# Exploring a minibinder for SecB, replacement by replacement

The target is preprotein translocase subunit SecB from Bacillaceae.

Target sequence: MSDIKSVLKFNDFLVEETIFKRNYVEAGDFDLEFDFNASAMLSETEDKAKLELTCILFDEDFNDGKAPFYMKTTIVGHFECENVSIQEFEFNAMAILLPYIRAFITSFTSQSGIPPVILPPINVFNYFKRENNNQN

Starting binder: EEERPILTFNLRIRIDEDNDIIIVIVIIRRTDSNGESIEAEREREFPPDVDDDEIAELIEEVLELVQ

Predicted complex (target, then binder):
């Protein structure tokens, strides 16, 4: 008999792409600008899924010379799933992967001669994990 | 090999310390098995001390629009 319970298993992730570009600008304070994108994809047999997670820093301000750097990082996480709703997958997978891309960006920026970047409101995704579960 | 998109989520945050605000934009697109999509977006300004659950409420509003 097949399971009636939803199953989402995290297998691994990899960094697919990182792009870093510098402007040579005078020292100063720059307001943080970031764009966070998550794209969930499901296999034909619906037993495997992946989440592509991309974070872009200073996408607009870099080209205008208003930011000291541009950074784009894409990671891809691989999951096995069974009877998983779209809502359960998307926010659970984001909650699993977000710490990894956050740590990568912080580490990369801290080693690149710029102040470390801390992604704001990281905890917000934890609230959505609980809303997708049935409660007795 | 073949994969289909089921959800795209975009969260954009811009911190504007000079004006003492945080600008948050949420865009969500849900794609069904036929490849048809529903997309919605919202933009909201918050004070810099905004609670995470206020941002989560914005995300939930957009999720409801693509249900």
């Amino acid at each position: 008999m097949s399971d009636i319970k939803s199953v989402l298993k995290f297998n691994d992730f990899l960094v697919e792409e990182t792009i870093f570009k510098r402007n040579y600008v005078e020292a100063g304070d720059f307001d943080l600008e970031f764009d966070f994108n998550a794209s969930a994809m499901l296999s034909e047999t619906e037993d495997k899924a992946k989440l592509e997670l991309t974070c872009i820093l200073f996408d607009e301000d870099f080209n205008d010379g208003k930011a000291p750097f541009y950074m784009k990082t894409t990671i891809v996480g691989h999951f096995e799933c069974e009877n998983v709703s779209i809502q359960e997958f998307e926010f659970n997978a984001m909650a699993i992967l977000l710490p990894y891309i956050r740590a990568f960006i912080t580490s990369f920026t801290s080693q690149s001669g710029i102040p470390p970047v801390i992604l704001p409101p990281i905890n917000v995704f934890n609230y959505f994990k609980r809303e997708n579960n049935n409660q007795n | 090999e073949e994969e289909r998109p089921i959800l795209t989520f975009n969260l954009r945050i811009r911190i504007d310390e000079d004006n003492d605000i945080i600008i948050v934009i949420v865009i969500i697109r849900r794609t069904d098995s036929n490849g048809e999509s529903i997309e919605a977006e919202r933009e909201r300004e918050f004070p810099p001390d905004v609670d995470d659950d206020e941002i989560a409420e914005l995300i939930e509003e957009v999720l409801e629009l693509v249900q």

Every structure and every effect on binding described here comes from computation, not experiment.

## I55L

With I55L, the target is predicted to be held about as tightly as before. Position 55 lies in the binder's helix, where isoleucine and leucine both rest against target V124. This hydrophobic contact seems to accept either shape, and the starting design remains the parent.

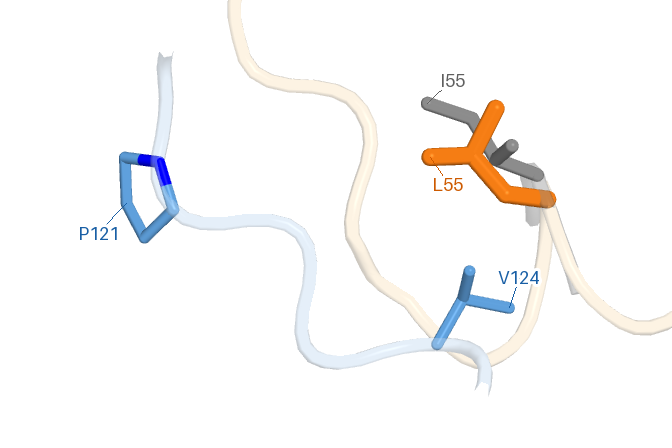
I55L near target P121 and V124, with the old side chain in gray, the new one in orange and target residues in blue. Dashes in these pictures mark polar contacts in a single prediction; the description keeps to bonds found in a majority of the models.

## E3Q+R4L+D52P+E60D

Computationally, E3Q+R4L+D52P+E60D binds less well than the parent. In the binder's N-terminal loop, Q3 gives up a salt bridge to target K50. L4 lies against target M41 and E44, where arginine had a salt bridge to E46 and a backbone hydrogen bond to L42.

In the helix, P52 only grazes target N123 and N126, and D60 shifts from target F128 to a hydrogen bond with Y127. The lost charge pairs may matter, but no single replacement can be blamed. All four are dropped.

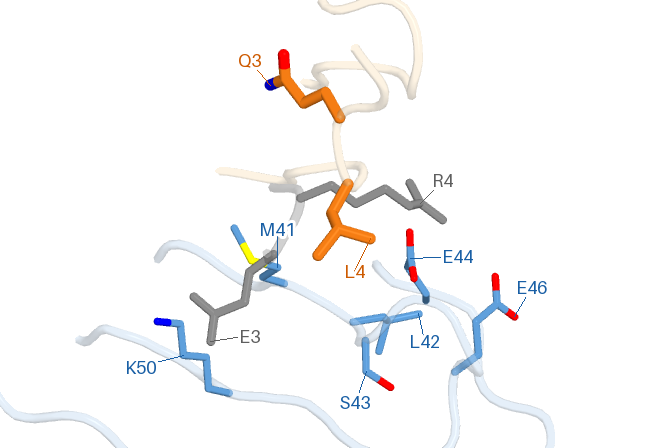
E3Q and R4L beside target M41, L42, E44, E46 and K50.

## L7I

L7I weakens predicted binding. This residue on the binder's first strand keeps its backbone hydrogen bond to target A40, and isoleucine touches I86 and Q87 as well as E90. Meanwhile, binder R4 loses its links to target L42 and E46. Branching close to the backbone may fit less comfortably here despite the broader contact, and leucine stays.

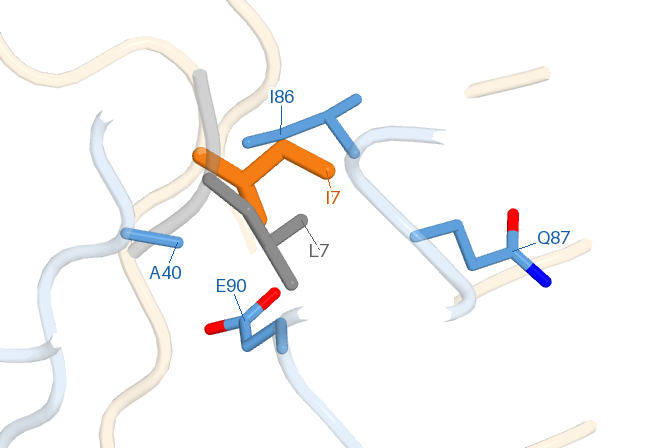
L7I among target A40, I86, Q87 and E90.

## R4M

The R4M mutant's computed affinity is lower than the parent's. Uncharged methionine cannot reproduce arginine's salt bridge to target E46, and it finds no lasting partner of its own. The same bridge disappeared with I55L at no apparent cost, though, so its loss is an incomplete explanation. R4 is retained.

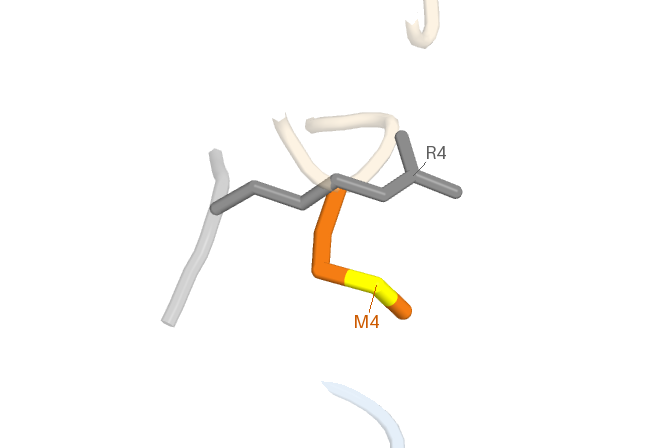
R4M, with the old binder laid onto the new pose and no target residue close enough to draw.

## E60Y

Should E60Y be adopted, a weaker hold on the target is expected. Glutamate at this position in the binder's helix leans on target F128, while tyrosine reaches both Y127 and F128. An aromatic ring seems a natural partner for those two, so the local contacts do not explain the decline. The parent is unchanged.

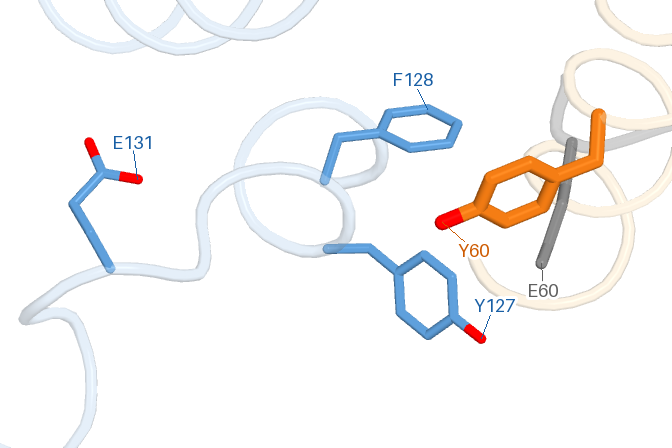
E60Y next to target Y127, F128 and E131.

## F9L

In the model, F9L binds better than the parent. Phenylalanine on the binder's first strand sits among target F36, A38, M94 and F125. Leucine keeps the contact with F125 and the backbone hydrogen bond to A38, and a hydrogen bond involving the backbone forms with E90.

Nearby, binder T8 gains a hydrogen bond to target S39, and binder I59 reaches F125. A smaller hydrophobic side chain may let the strand and helix settle more snugly, even though binder R4 loses its bonds to the target. F9L becomes the parent.

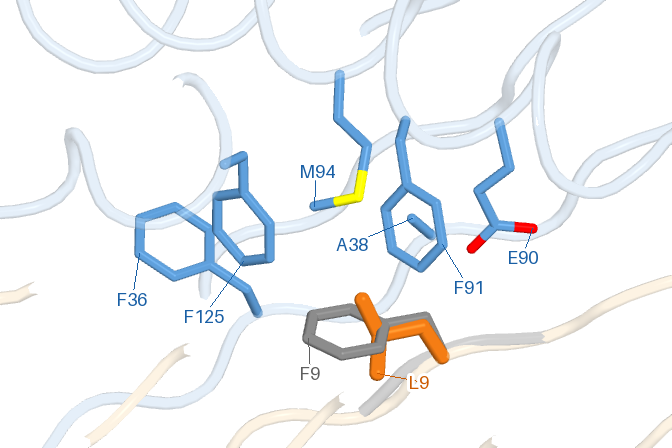
F9L surrounded by target F36, A38, E90, F91, M94 and F125.

## L9Y

L9Y sharply reduces predicted binding. Tyrosine preserves the backbone bond to target A38 but lies against E90 and F91, abandoning F125. The new contacts that binder T8 and I59 made with F9L vanish too.

Leucine outperforms phenylalanine here, and tyrosine adds a polar hydroxyl to that ring, so the site probably prefers something compact and nonpolar. L9 stays.

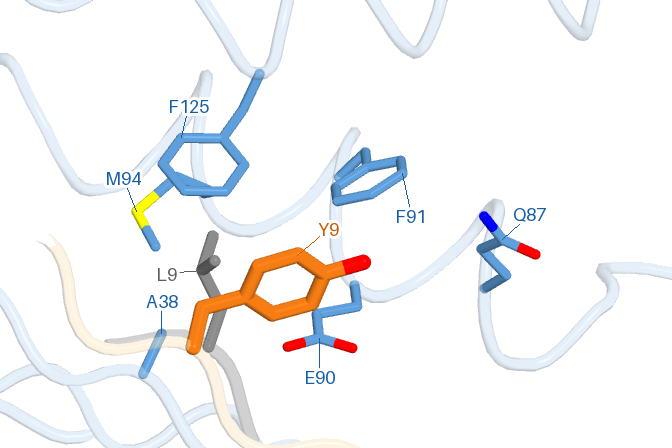
L9Y with target A38, Q87, E90, F91, M94 and F125.

## E1D

Modelled affinity with E1D is about the same as the parent's. Neither acidic residue makes lasting contact with the target from the tip of the binder, so shortening the side chain has little to disturb. It is not carried forward.

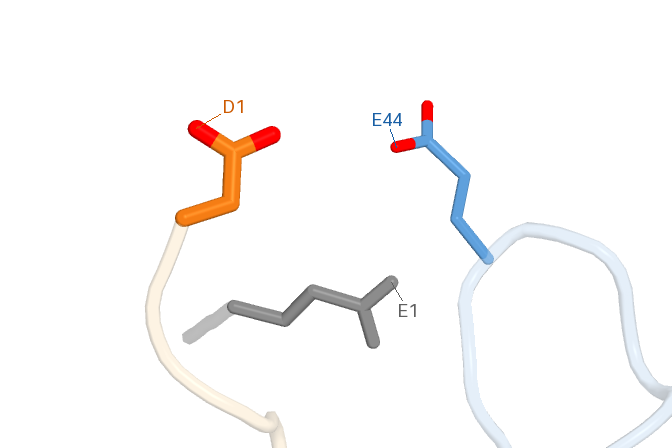
E1D near target E44, with the old binder laid onto the new pose.

## E1N

With E1N, the target should be held about equally well, according to the prediction. Asparagine removes the side-chain charge and only brushes target E44. Together with E1D, this suggests that the binder's first residue matters little, and E1 remains.

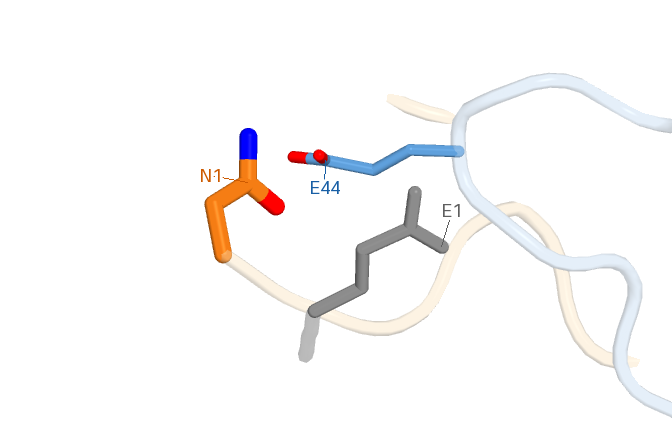
E1N near target E44, with the old binder laid onto the new pose.

## E17D

Computationally, E17D binds on a par with the parent. In the loop after the binder's first strand, glutamate has a hydrogen bond involving the backbone with target D31, but also brings negative charge near that acidic residue. Aspartate loses the bond and keeps the like charge, presumably leaving any repulsion in place. The parent keeps E17.

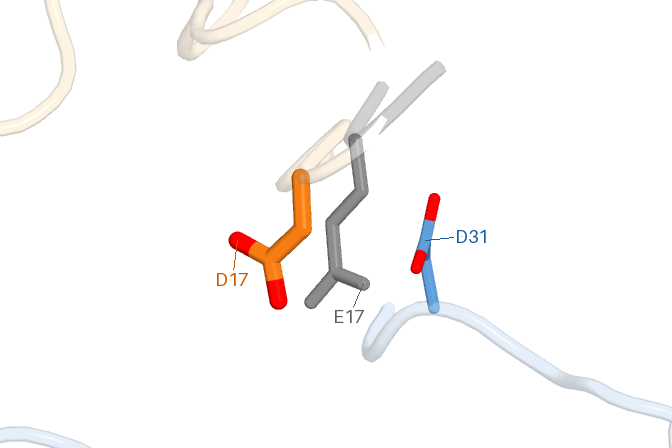
E17D beside target D31.

## R30M

R30M leaves predicted binding essentially unchanged. Arginine on the binder's second strand hydrogen bonds to target Q87, whereas methionine makes no persistent contact. That bond may be worth little, or may be offset by a new one from binder D52 to the backbone of target N123. R30 stays.

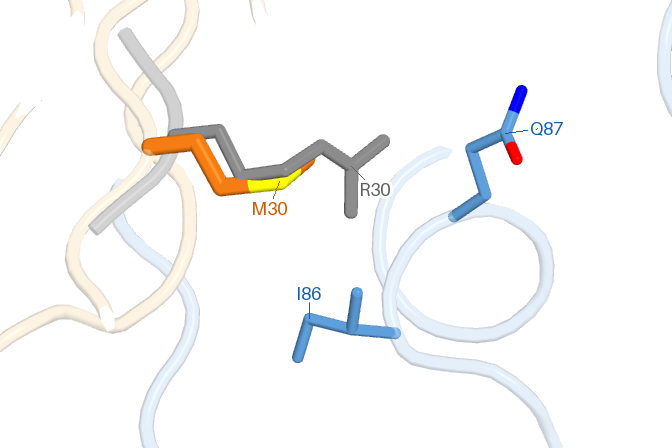
R30M near target I86 and Q87.

## I13F

The I13F mutant's computed affinity is higher than the parent's. Both residues on the binder's first strand pair with the backbone of target F34 and touch its side chain, but phenylalanine also extends to I122. The larger ring plausibly covers hydrophobic surface that isoleucine cannot reach, so bulk appears more useful here than at position 9. I13F joins F9L in the parent.

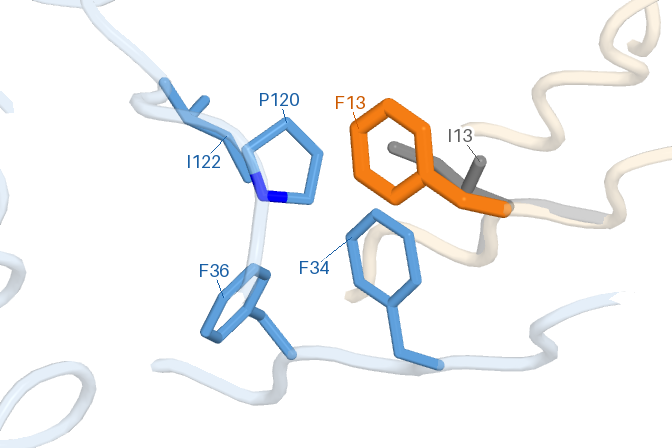
I13F among target F34, F36, P120 and I122.

## E2N+I6R+I15Y+E17Y

Adopting E2N+I6R+I15Y+E17Y is predicted to tighten the hold on the target. Binder N2 just skims target E44, where glutamate had no stable contact. At the start of the strand, R6 keeps the backbone bond to target A40 and the contact with I86, but lets go of L42.

At the far end, Y15 pairs with and rests against target L32, as isoleucine did. Y17 retains its hydrogen bond and contact with target D31 while removing the neighboring negative charge, and binder R14 gains a hydrogen bond to the backbone of target F34.

Less repulsion from an acidic target surface is a plausible reason, but the effects cannot be separated. All four replacements enter the parent.

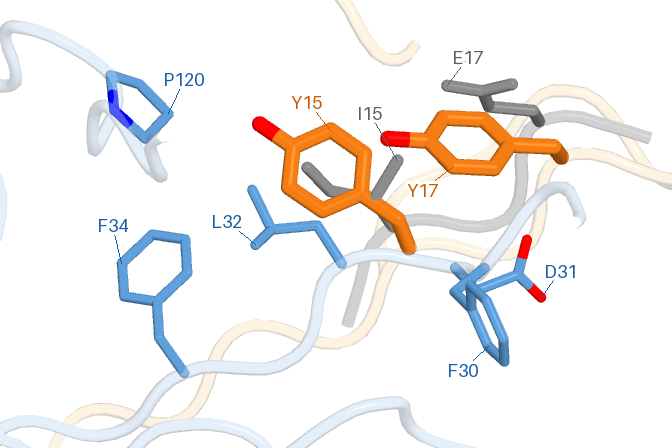
I15Y and E17Y alongside target F30, D31, L32, F34 and P120.

## R4M in the updated parent

This time, R4M binds comparably to the parent in the model. Binder R4 no longer has its salt bridge, and arginine and methionine alike make only glancing contact with target M41. In the mutant, binder R6 pairs with target E46. The cost of a replacement seems to depend on what the residue is doing in that particular parent. R4 is kept.

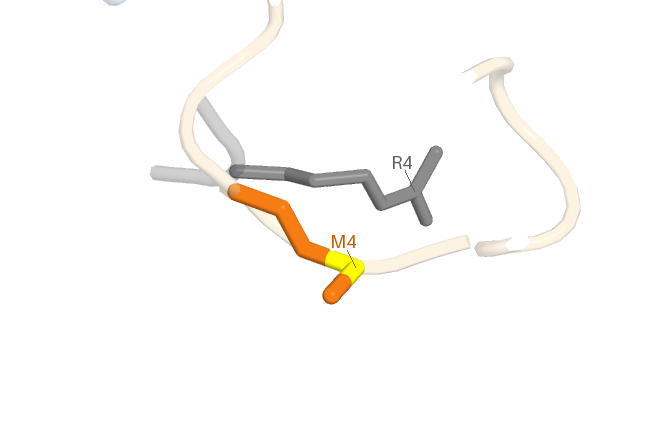
R4M, with no target residue close enough to draw.

## T8D

Predicted binding holds steady with T8D. Threonine and aspartate on the binder's first strand both hydrogen bond to target S39, which may be why either serves. Binder R6 also picks up a bond to S39, while binder L9 loses its bond to target E90. T8 stays.

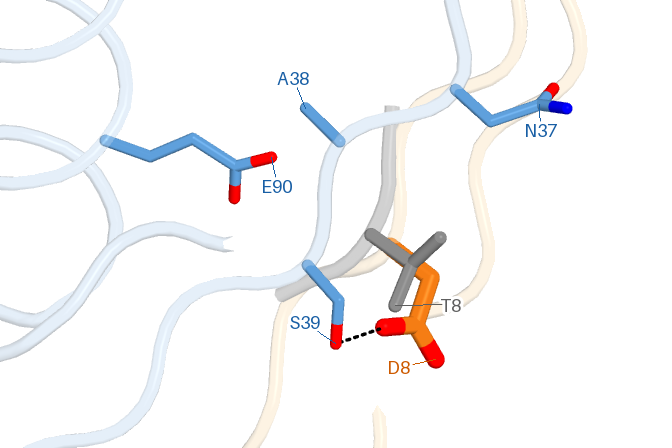
T8D near target N37, A38, S39 and E90.

## N10A

The N10A mutant's expected affinity is similar to the parent's. Asparagine, midway along the binder's first strand, hydrogen bonds to the backbone of target F36. Alanine has no polar side chain and only lightly touches F36 and N37. The bond appears dispensable, but the replacement offers no gain and is not kept.

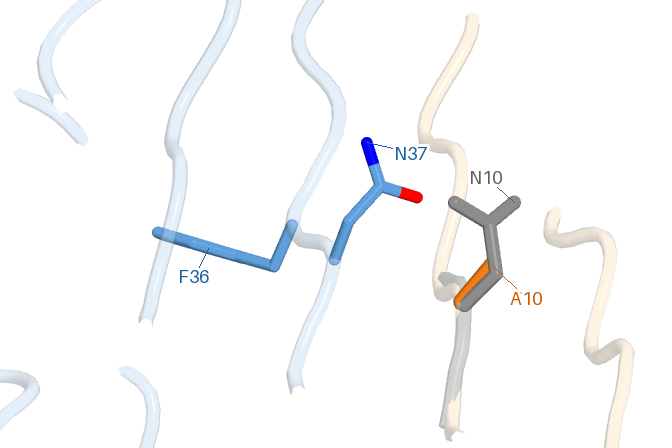
N10A beside target F36 and N37.

## L11S

With L11S, the prediction is a looser hold on the target. Serine maintains the strand's backbone bond to target F36 but loses leucine's contact with F125. Binder R12 gains salt bridges to target E33 and D59, while binder R14 loses its bonds to target F34 and D35. A small polar residue probably leaves the hydrophobic surface at F125 poorly covered, so L11 remains.

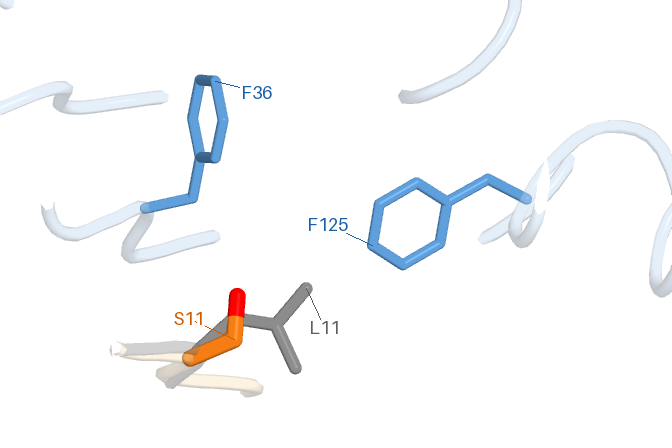
L11S with target F36 and F125.

## P5I

Computationally, P5I binds less well than the parent. Proline, just before the binder's first strand, nestles against target S39 and M41, whereas isoleucine touches I86 instead. Proline's rigid ring may help position the loop as it leads into the strand, and it is retained.

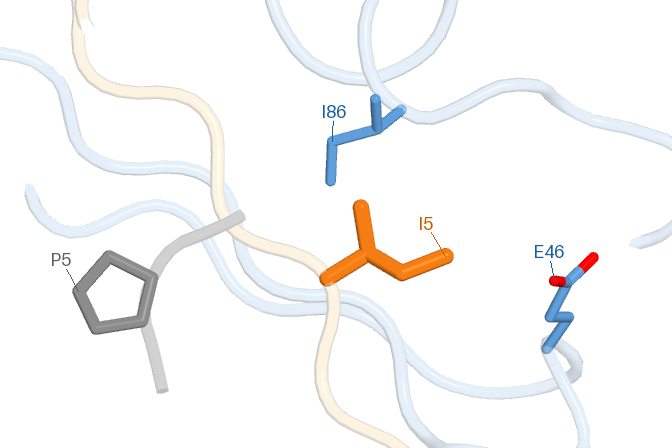
P5I near target E46 and I86, with the old binder laid onto the new pose.

## The resulting design

The best design carries E2N+I6R+F9L+I13F+I15Y+E17Y. It is predicted to bind far better than the starting binder, with a confidently modelled interface.

Final binder: ENERPRLTLNLRFRYDYDNDIIIVIVIIRRTDSNGESIEAEREREFPPDVDDDEIAELIEEVLELVQ

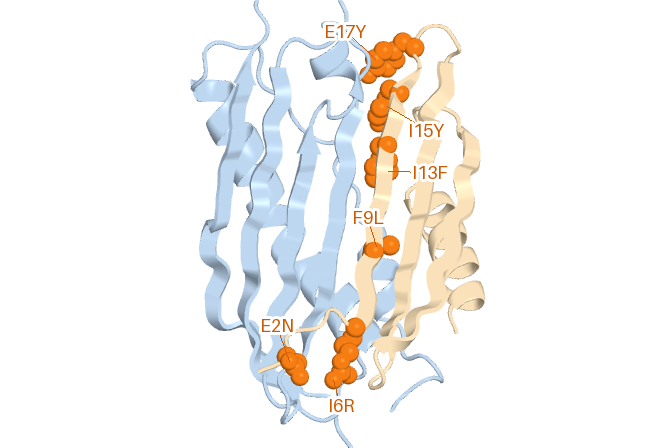
The whole final complex, with the target in pale blue, the binder in pale orange and side chains that differ from the start as orange spheres.

## What SecB wants from a binder

The predictions favor a binder strand that pairs, backbone to backbone, with target L32, F34, F36, A38 and A40. Its hydrophobic side chains need to match their surroundings: leucine at 7 by target E90, a compact leucine at 9 against F91 and F125, leucine at 11 against F125, and a larger phenylalanine at 13 spanning F34 and I122. Proline suits position 5.

The binder's helix supplies a second hydrophobic surface, with I55, A56, I59 and L63 together covering target F91, V124, Y127 and F128. Among the charged contacts, binder R14 forms salt bridges with target E33, D35 and E60. Arginine at 6 and tyrosines at 15 and 17 are favored only as part of a group with N2.

Binder positions 1, 8, 10, 30 and 55 tolerate the replacements tried, and the value of R4 depends on context. The predictions argue most strongly against tyrosine at 9, and also against isoleucine at 5 or 7, serine at 11 and tyrosine at 60.